# Designing a minibinder against the YcgL domain protein ECA2367

The target is the YcgL domain-containing protein ECA2367, or possibly one domain of it, and the binder is a helical miniprotein of 93 residues.

Target sequence: MFCVIYRSVKRDQTYLYVEKKDDFSRVPEELMKSFGAPQLAMVLPLNGRKKLANADIEKVKLALQEQGFYLQVPPPVESLLTTPV

Starting binder sequence: QVRMSRRNLKILYLDLNLLIDAIAADEGEEEAANIRPKPPEPGQSNEEIALELYKVMEKFSEKRLLRAARKYGTEEMVSLISDLFRYVRELRQ

Predicted structure:
């Protein structure tokens, strides 16, 4: 299993993971509009890989299998009934 | 003379984080996973951002980063890495 990672030009620190290069057919069209023109950043094999930087690799694998994509966004800075830790 | 735009420095910051992940996971270096660039801040100059990125990139060496970028990344990533090392060399002259 591979993931193909695209970065967004419109949305800072936002990455879109798909299973196949140039295959966004399972990504909702509204998401693709807000994401903008995807720019290829990396192609990674997922088999045998233990972790990813800012994503739980098991959540990424599940999302690719069930939805066909995984969207990584920056953590919210203003989430907000509690003090940030 | 090599010049690094603010936009290209931000792209390199993001791509460097991805590249470090690939290196740490595939090459079995746990210490690599703990080496991260400081995020660019609005008050920093382009020179300051480039030097913060350079601090991290030199720990991997240019040769290793370019090899990883060719293996996992794109020609644009290779170019950004090369440009940063060249830019810093020129600053230090």
């Amino acid at each position: 299993m591979f993931c193909v990672i695209y970065r967004s030009v419109k949305r800072d620190q936002t990455y879109l993971y798909v299973e196949k290069k140039d295959d966004f057919s399972r990504v909702p069209e509204e998401l693709m509009k807000s994401f903008g023109a995807p720019q290829l950043a990396m192609v990674l094999p997922l088999n045998g890989r233990k972790k990813l930087a800012n994503a739980d690799i098991e959540k990424v694998k599940l999302a690719l299998q069930e939805q066909g994509f995984y969207l990584q966004v920056p953590p919210p800075v203003e989430s907000l009934l509690t003090t940030p830790v | 003379q090599v010049r690094m735009s603010r936009r290209n420095l931000k792209i390199l910051y993001l791509d460097l984080n991805l590249l470090i992940d690939a290196i740490a996971a595939d090459e079995g270096e746990e210490e690599a996973a703990n080496i991260r660039p400081k995020p660019p801040e609005p008050g920093q100059s382009n020179e300051e951002i480039a030097l913060e990125l350079y601090k991290v990139m030199e720990k991997f060496s240019e040769k290793r980063l370019l090899r990883a970028a060719r293996k996992y990344g794109t020609e644009e990533m290779v170019s950004l890495i090369s440009d940063l090392f060249r830019y810093v060399r020129e600053l230090r002259q």

The site combines target strands, which carry I5, R7, Y15 and the stretch from L40 to P45, with loops that include Q13 and R49 through N54. The starting binder lays its first helix across this surface, while binder Y72, T74 and M77 meet the strand around target M42. All structures and binding effects described here come from computation, not from experiment.

## Trial 1: L14->M + A33->L

With L14->M + A33->L, predicted affinity increases over the starting binder. In helix 1, methionine keeps the leucine's contacts with target Q13 and Y15, though the backbone hydrogen bond to Y15 is lost. In helix 2, position 33 only grazes target K51 both before and after. These contacts do not explain the gain, and neither mutation can be credited alone. The pair becomes the working design.

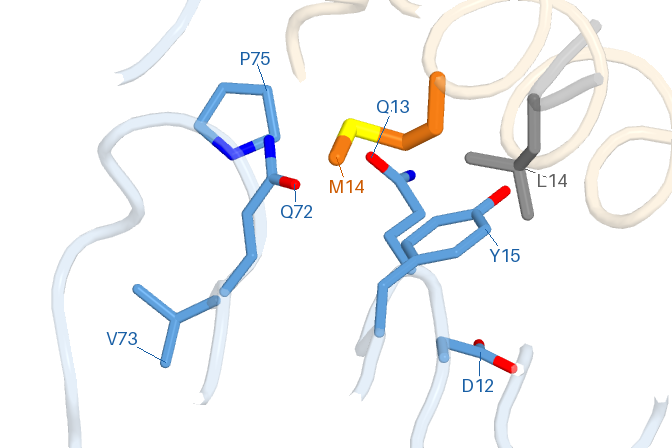
L14->M beside target Q13, Y15 and Q72, with the old side chain in gray, the new one in orange and target residues in blue. Only one of the repeated predictions is pictured each time, with dashes for its possible hydrogen bonds; the description keeps to bonds found in a majority of the models.

## Trial 2: D15->E

The D15->E variant is predicted to bind more tightly. Glutamate preserves this helix 1 position's salt bridge to target R7 and hydrogen bond to target Y15, and now also rests against that tyrosine. Its extra methylene probably adds packing at no cost to the polar interactions. The mutation is kept.

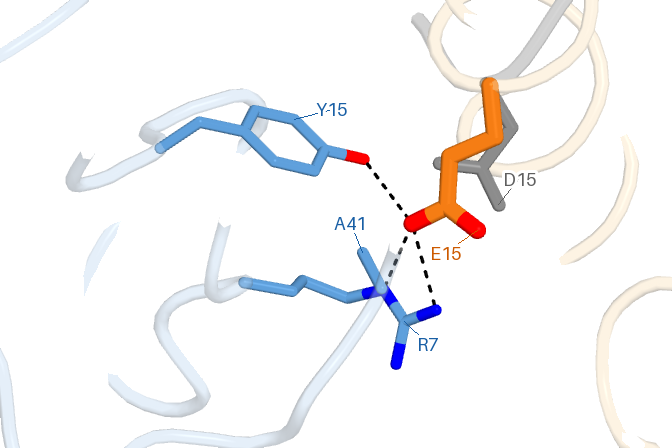
D15->E with target R7, Y15 and A41.

## Trial 3: R36->L + E90->Q

Predicted affinity increases with R36->L + E90->Q. Loop position 36 lies against target A53 as either residue, and position 90 in helix 5 has no lasting target contact. Elsewhere, binder N17, D21 and L33 gain contacts with target N54, L44 and A53, respectively. Leucine may suit the alanine's methyl group better than arginine does, but the two mutations are not tested separately. Both carry forward.

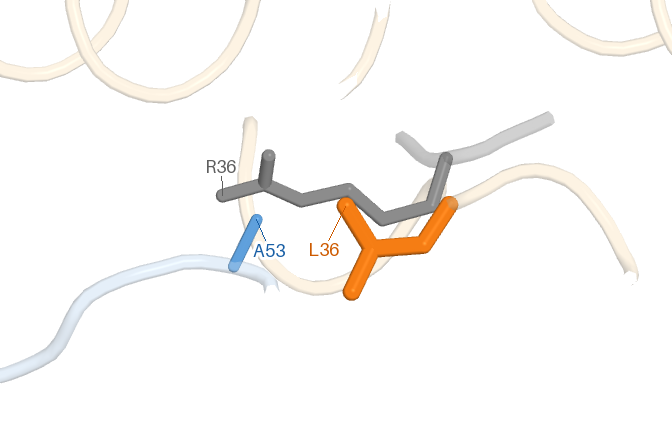
R36->L next to target A53.

## Trial 4: M14->Q

M14->Q leaves predicted affinity essentially unchanged. Glutamine retains the contacts with target Q13 and Y15 and adds hydrogen bonds to target N54 and Q72. Those bonds may only repay the cost of taking a polar amide out of water. The working design keeps M14.

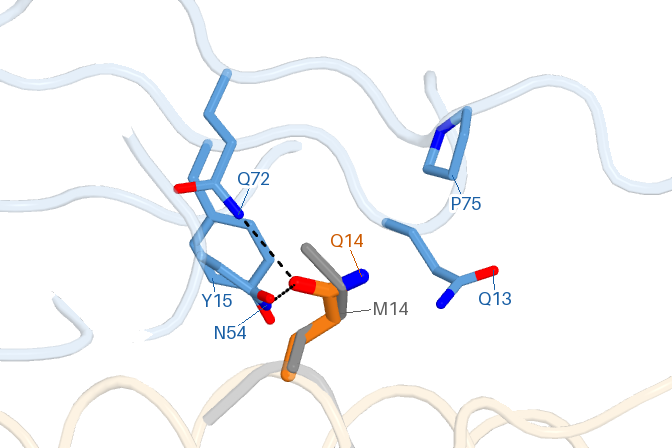
M14->Q among target Q13, Y15, N54 and Q72.

## Trial 5: Y13->W

Predicted binding is about the same with Y13->W. The helix 1 tyrosine only brushes target Q13 and N54. Tryptophan settles against Q13, but binder M14 loses its own contact with that residue, so one contact seems to replace another. Y13 stays.

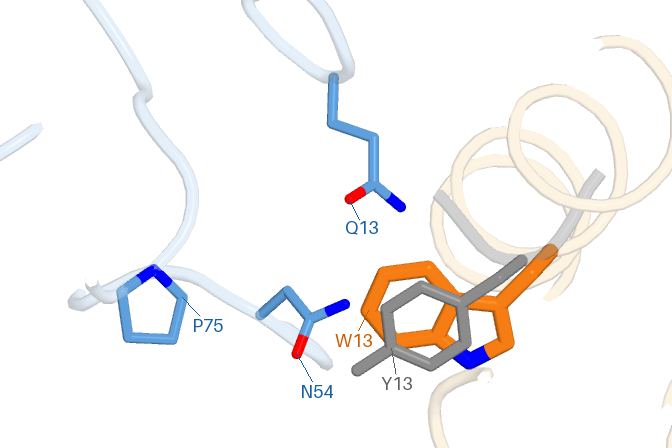
Y13->W near target Q13, N54 and P75.

## Trial 6: N17->S

With N17->S, the binder is predicted to bind more weakly. Asparagine in helix 1 lies against target A53 and N54, whereas serine offers just a hydrogen bond to N54. Binder L18 also loses contact with target Y15, and binder D21 with target L44. Serine is probably too short to cover this part of the loop, and it is not adopted.

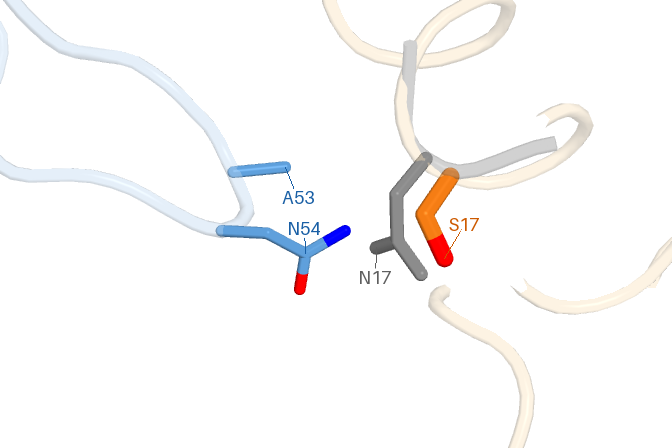
N17->S facing target A53 and N54.

## Trial 7: K10->L

K10->L makes no appreciable difference to predicted affinity. The helix 1 lysine forms a salt bridge with target D12 and touches target Q13. Leucine gives up the bridge, keeps Q13 and meets L80 and L81 in the target's tail, which binder R6 and P42 also reach. The new contacts may simply offset the lost charge pair. K10 remains.

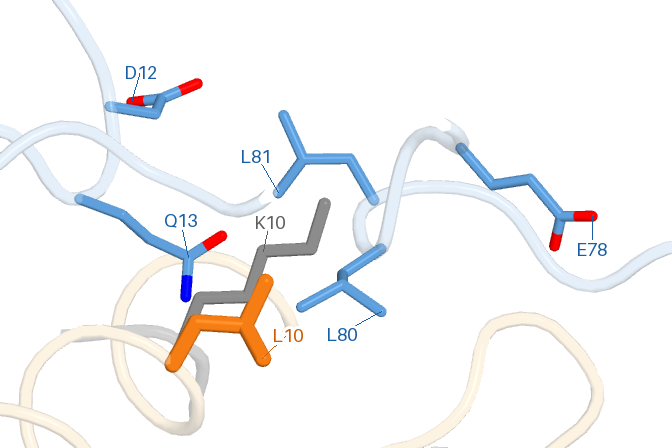
K10->L with target D12, Q13, L80 and L81.

## Trial 8: E15->A + A24->N

Predicted affinity decreases sharply with E15->A + A24->N. Alanine at 15 loses every interaction with target R7 and Y15, leaving only a faint touch on target M42. Asparagine at 24, further along helix 1, makes fuller contact with target R49, but binder M14 and L33 both shed contacts. Removing the carboxylate is the likelier cause, although this trial cannot separate the two mutations. Neither is kept.

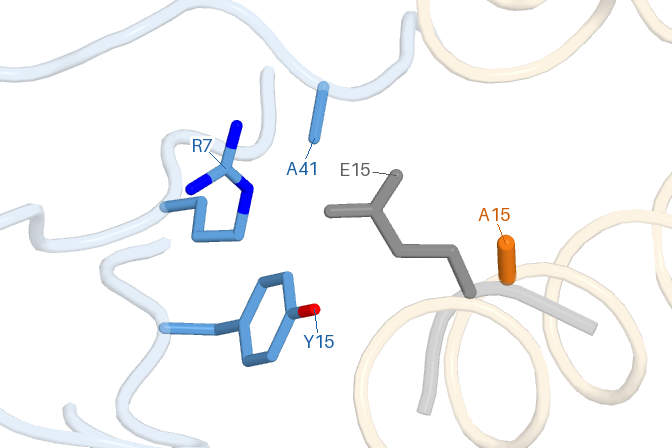
E15->A beside target R7, Y15 and A41.

## Trial 9: D21->R

The D21->R variant is predicted to bind more weakly. The helix 1 aspartate pairs with target R49, accepts a hydrogen bond from the backbone of target A53, and nestles against target L44, L52 and A53. Arginine trades all this for a salt bridge to target D56, and the binder shifts on the target. A long cation appears ill suited to a niche offering a positive charge and a backbone donor. D21 stays.

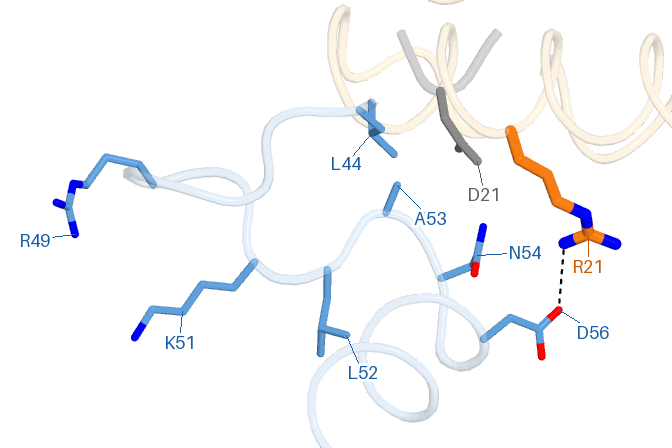
D21->R amid target L44, R49, L52, A53 and D56.

## Trial 10: E76->A

E76->A decreases predicted affinity. This helix 5 glutamate makes only marginal contact with target L40, and alanine makes no steady contact at all. So small a change does not readily account for the loss, though a longer-range electrostatic effect is possible. The working design retains E76.

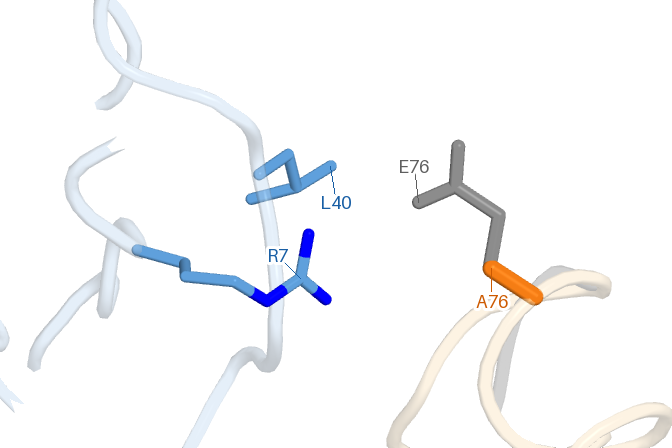
E76->A with target R7 and L40.

## Trial 11: A25->L + E30->I

Together, A25->L + E30->I give weaker predicted binding. In helix 1, alanine sits against target P45, while leucine meets target L44 and R49 instead. In helix 2, isoleucine gives up the glutamate's salt bridge to R49 and scarcely reaches that arginine. Either the lost charge pair or the added bulk could be responsible, and both mutations are dropped.

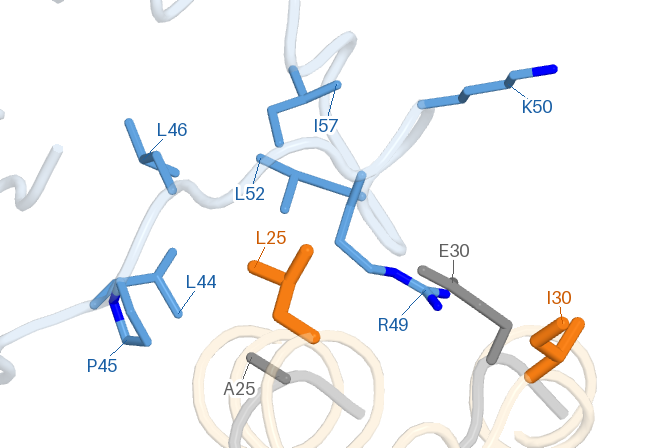
A25->L + E30->I around target L44, P45 and R49.

## Trial 12: N17->Q

For N17->Q, predicted affinity increases. Asparagine touches both target A53 and N54, while glutamine touches only N54, so the contacts alone do not explain the gain. Taken with the serine result, it suggests that a longer side chain suits this position, and glutamine is also generally more comfortable in a helix. Q17 joins the working design.

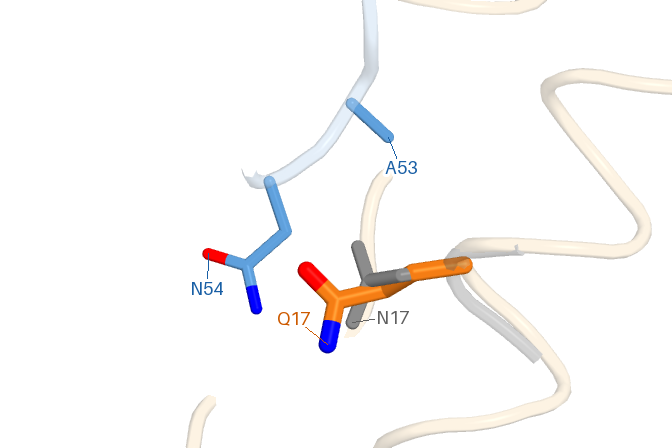
N17->Q facing target A53 and N54.

## Trial 13: I11->L

With I11->L, the design is predicted to bind more weakly. Both isomers lie against target R7 from helix 1, and binder A22 even gains a contact with target M42. Nothing in these contacts accounts for the decline, though isoleucine's branching may fit the arginine better. I11 is retained.

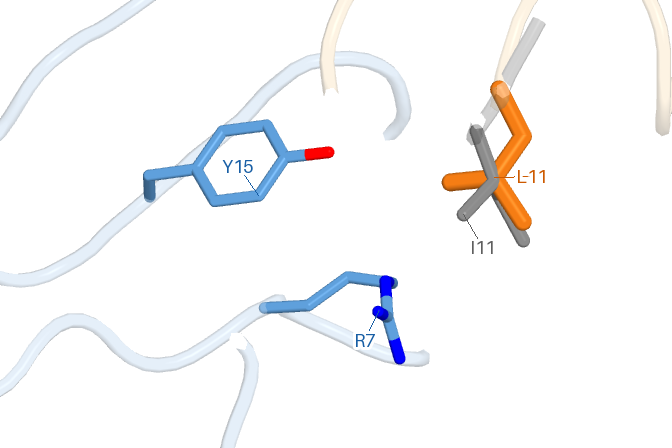
I11->L beside target R7 and Y15.

## Trial 14: E15->L

E15->L causes a large decrease in predicted affinity. Leucine still touches target Y15, but it can form neither the hydrogen bond to that residue nor the salt bridge to target R7. The binder's own R7 also ends up near the target's R7, bringing like charges together. This single mutation indicates that packing cannot replace the carboxylate, and E15 stays.

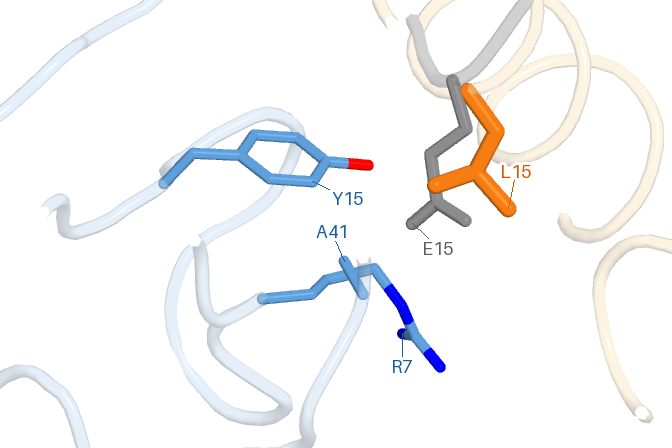
E15->L with target R7, Y15 and A41.

## Trial 15: E15->F + L33->D

The E15->F + L33->D variant is predicted to bind far more weakly. Phenylalanine lies against target R7 and A41 but loses the glutamate's polar bonds. Aspartate at 33 exchanges packing against target K51 and A53 for a salt bridge to K51, and the bridge from binder E30 to target R49 disappears. The result fits the other losses of the acid at 15, though D33 may contribute. Neither mutation carries forward.

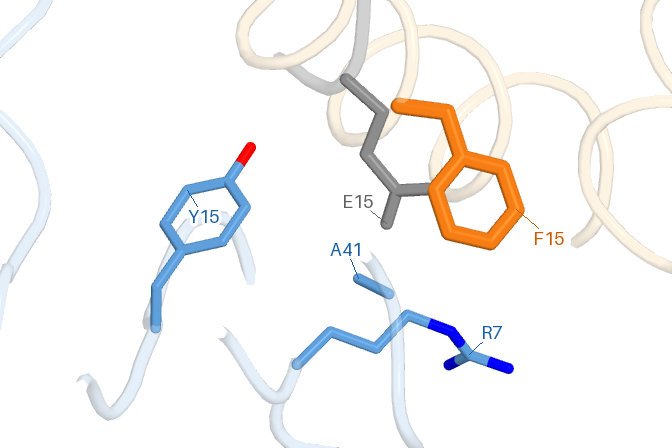
E15->F next to target R7, Y15 and A41.

## Trial 16: D21->Q

Predicted affinity decreases with D21->Q. The aspartate's hydrogen bonds to target R49 and A53 and its close packing give way to glancing contacts with target L44 and N54. Binder Q17 loses target N54, and binder A25 and E30 both lose target R49. As with arginine, a longer side chain lacking the negative charge seems unable to hold this loop. D21 is kept.

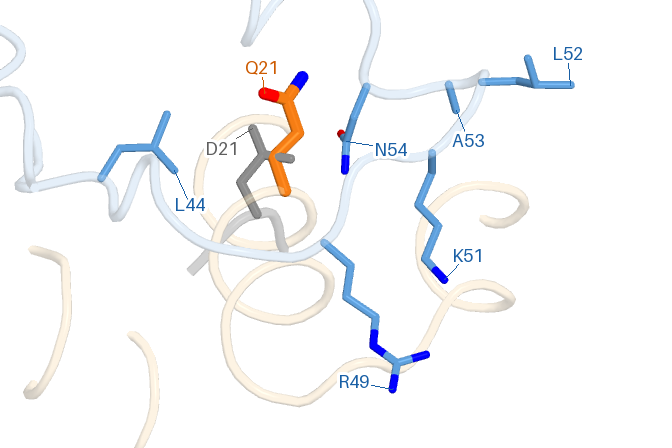
D21->Q among target L44, R49, A53 and N54.

## Trial 17: L19->V

The L19->V variant is predicted to bind more tightly. Valine in helix 1 makes less contact with target M42 than leucine does, but binder A22 now meets M42 and binder Q17 reaches target A53. Binder L18 loses contact with target Y15, and binder A25 with target R49. The smaller side chain may let the helix settle differently against the strand. V19 is adopted.

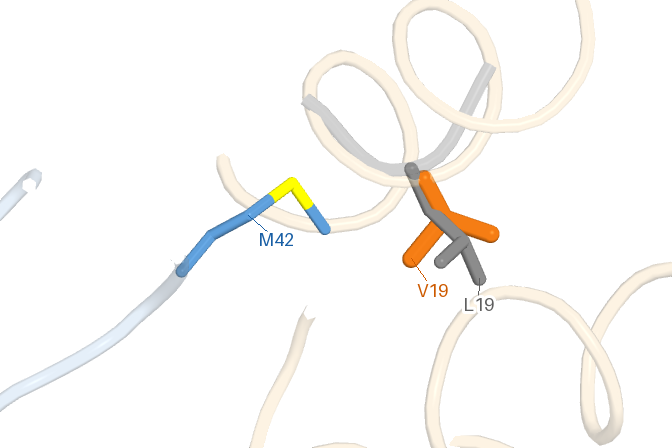
L19->V beside target M42.

## The resulting design

The best design overall carries L14->M + D15->E + N17->Q + L19->V + A33->L + R36->L + E90->Q. It is predicted to bind far more tightly than the starting binder, and its interface is modelled with confidence.

Final binder sequence: QVRMSRRNLKILYMELQLVIDAIAADEGEEEALNILPKPPEPGQSNEEIALELYKVMEKFSEKRLLRAARKYGTEEMVSLISDLFRYVRQLRQ

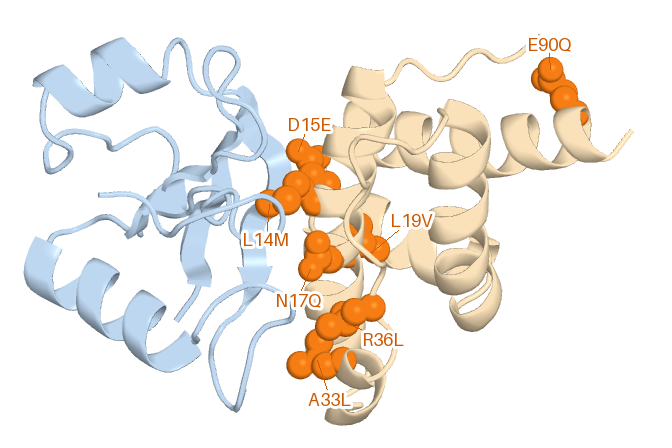
The whole final complex, with the target in pale blue, the binder in pale orange and side chains that differ from the start as orange spheres.

## What this target wants from a binder

The predictions favor two acidic anchors on helix 1. Binder position 15 does best as glutamate, engaging target R7 and Y15, and every variant with a nonpolar residue there has much lower predicted affinity. Position 21 favors aspartate over arginine or glutamine, pairing with target R49 and the backbone of target A53. Binder E30 gives R49 a second partner, though its value is not isolated.

Around these anchors, the models favor well-fitted packing. Target M42 is covered by binder L18, A22, Y72 and M77, with Y72 also making a backbone hydrogen bond to target V43. None of those four is varied here. Nearby, binder position 19 prefers valine to leucine. Target A53 is covered by binder Q17, L33 and L36; glutamine is favored over asparagine or serine at 17, while both leucines arrive in paired mutations. Binder I11 and E76 are worth keeping, although their contacts do not show why.

The predictions argue against trading the anchoring acids for hydrophobic bulk or a positive charge, and against shortening position 17. They also give little reason to chase new contacts at binder positions 10, 13 and 14, where a leucine, a larger ring and extra hydrogen bonds, respectively, leave predicted affinity about where it was.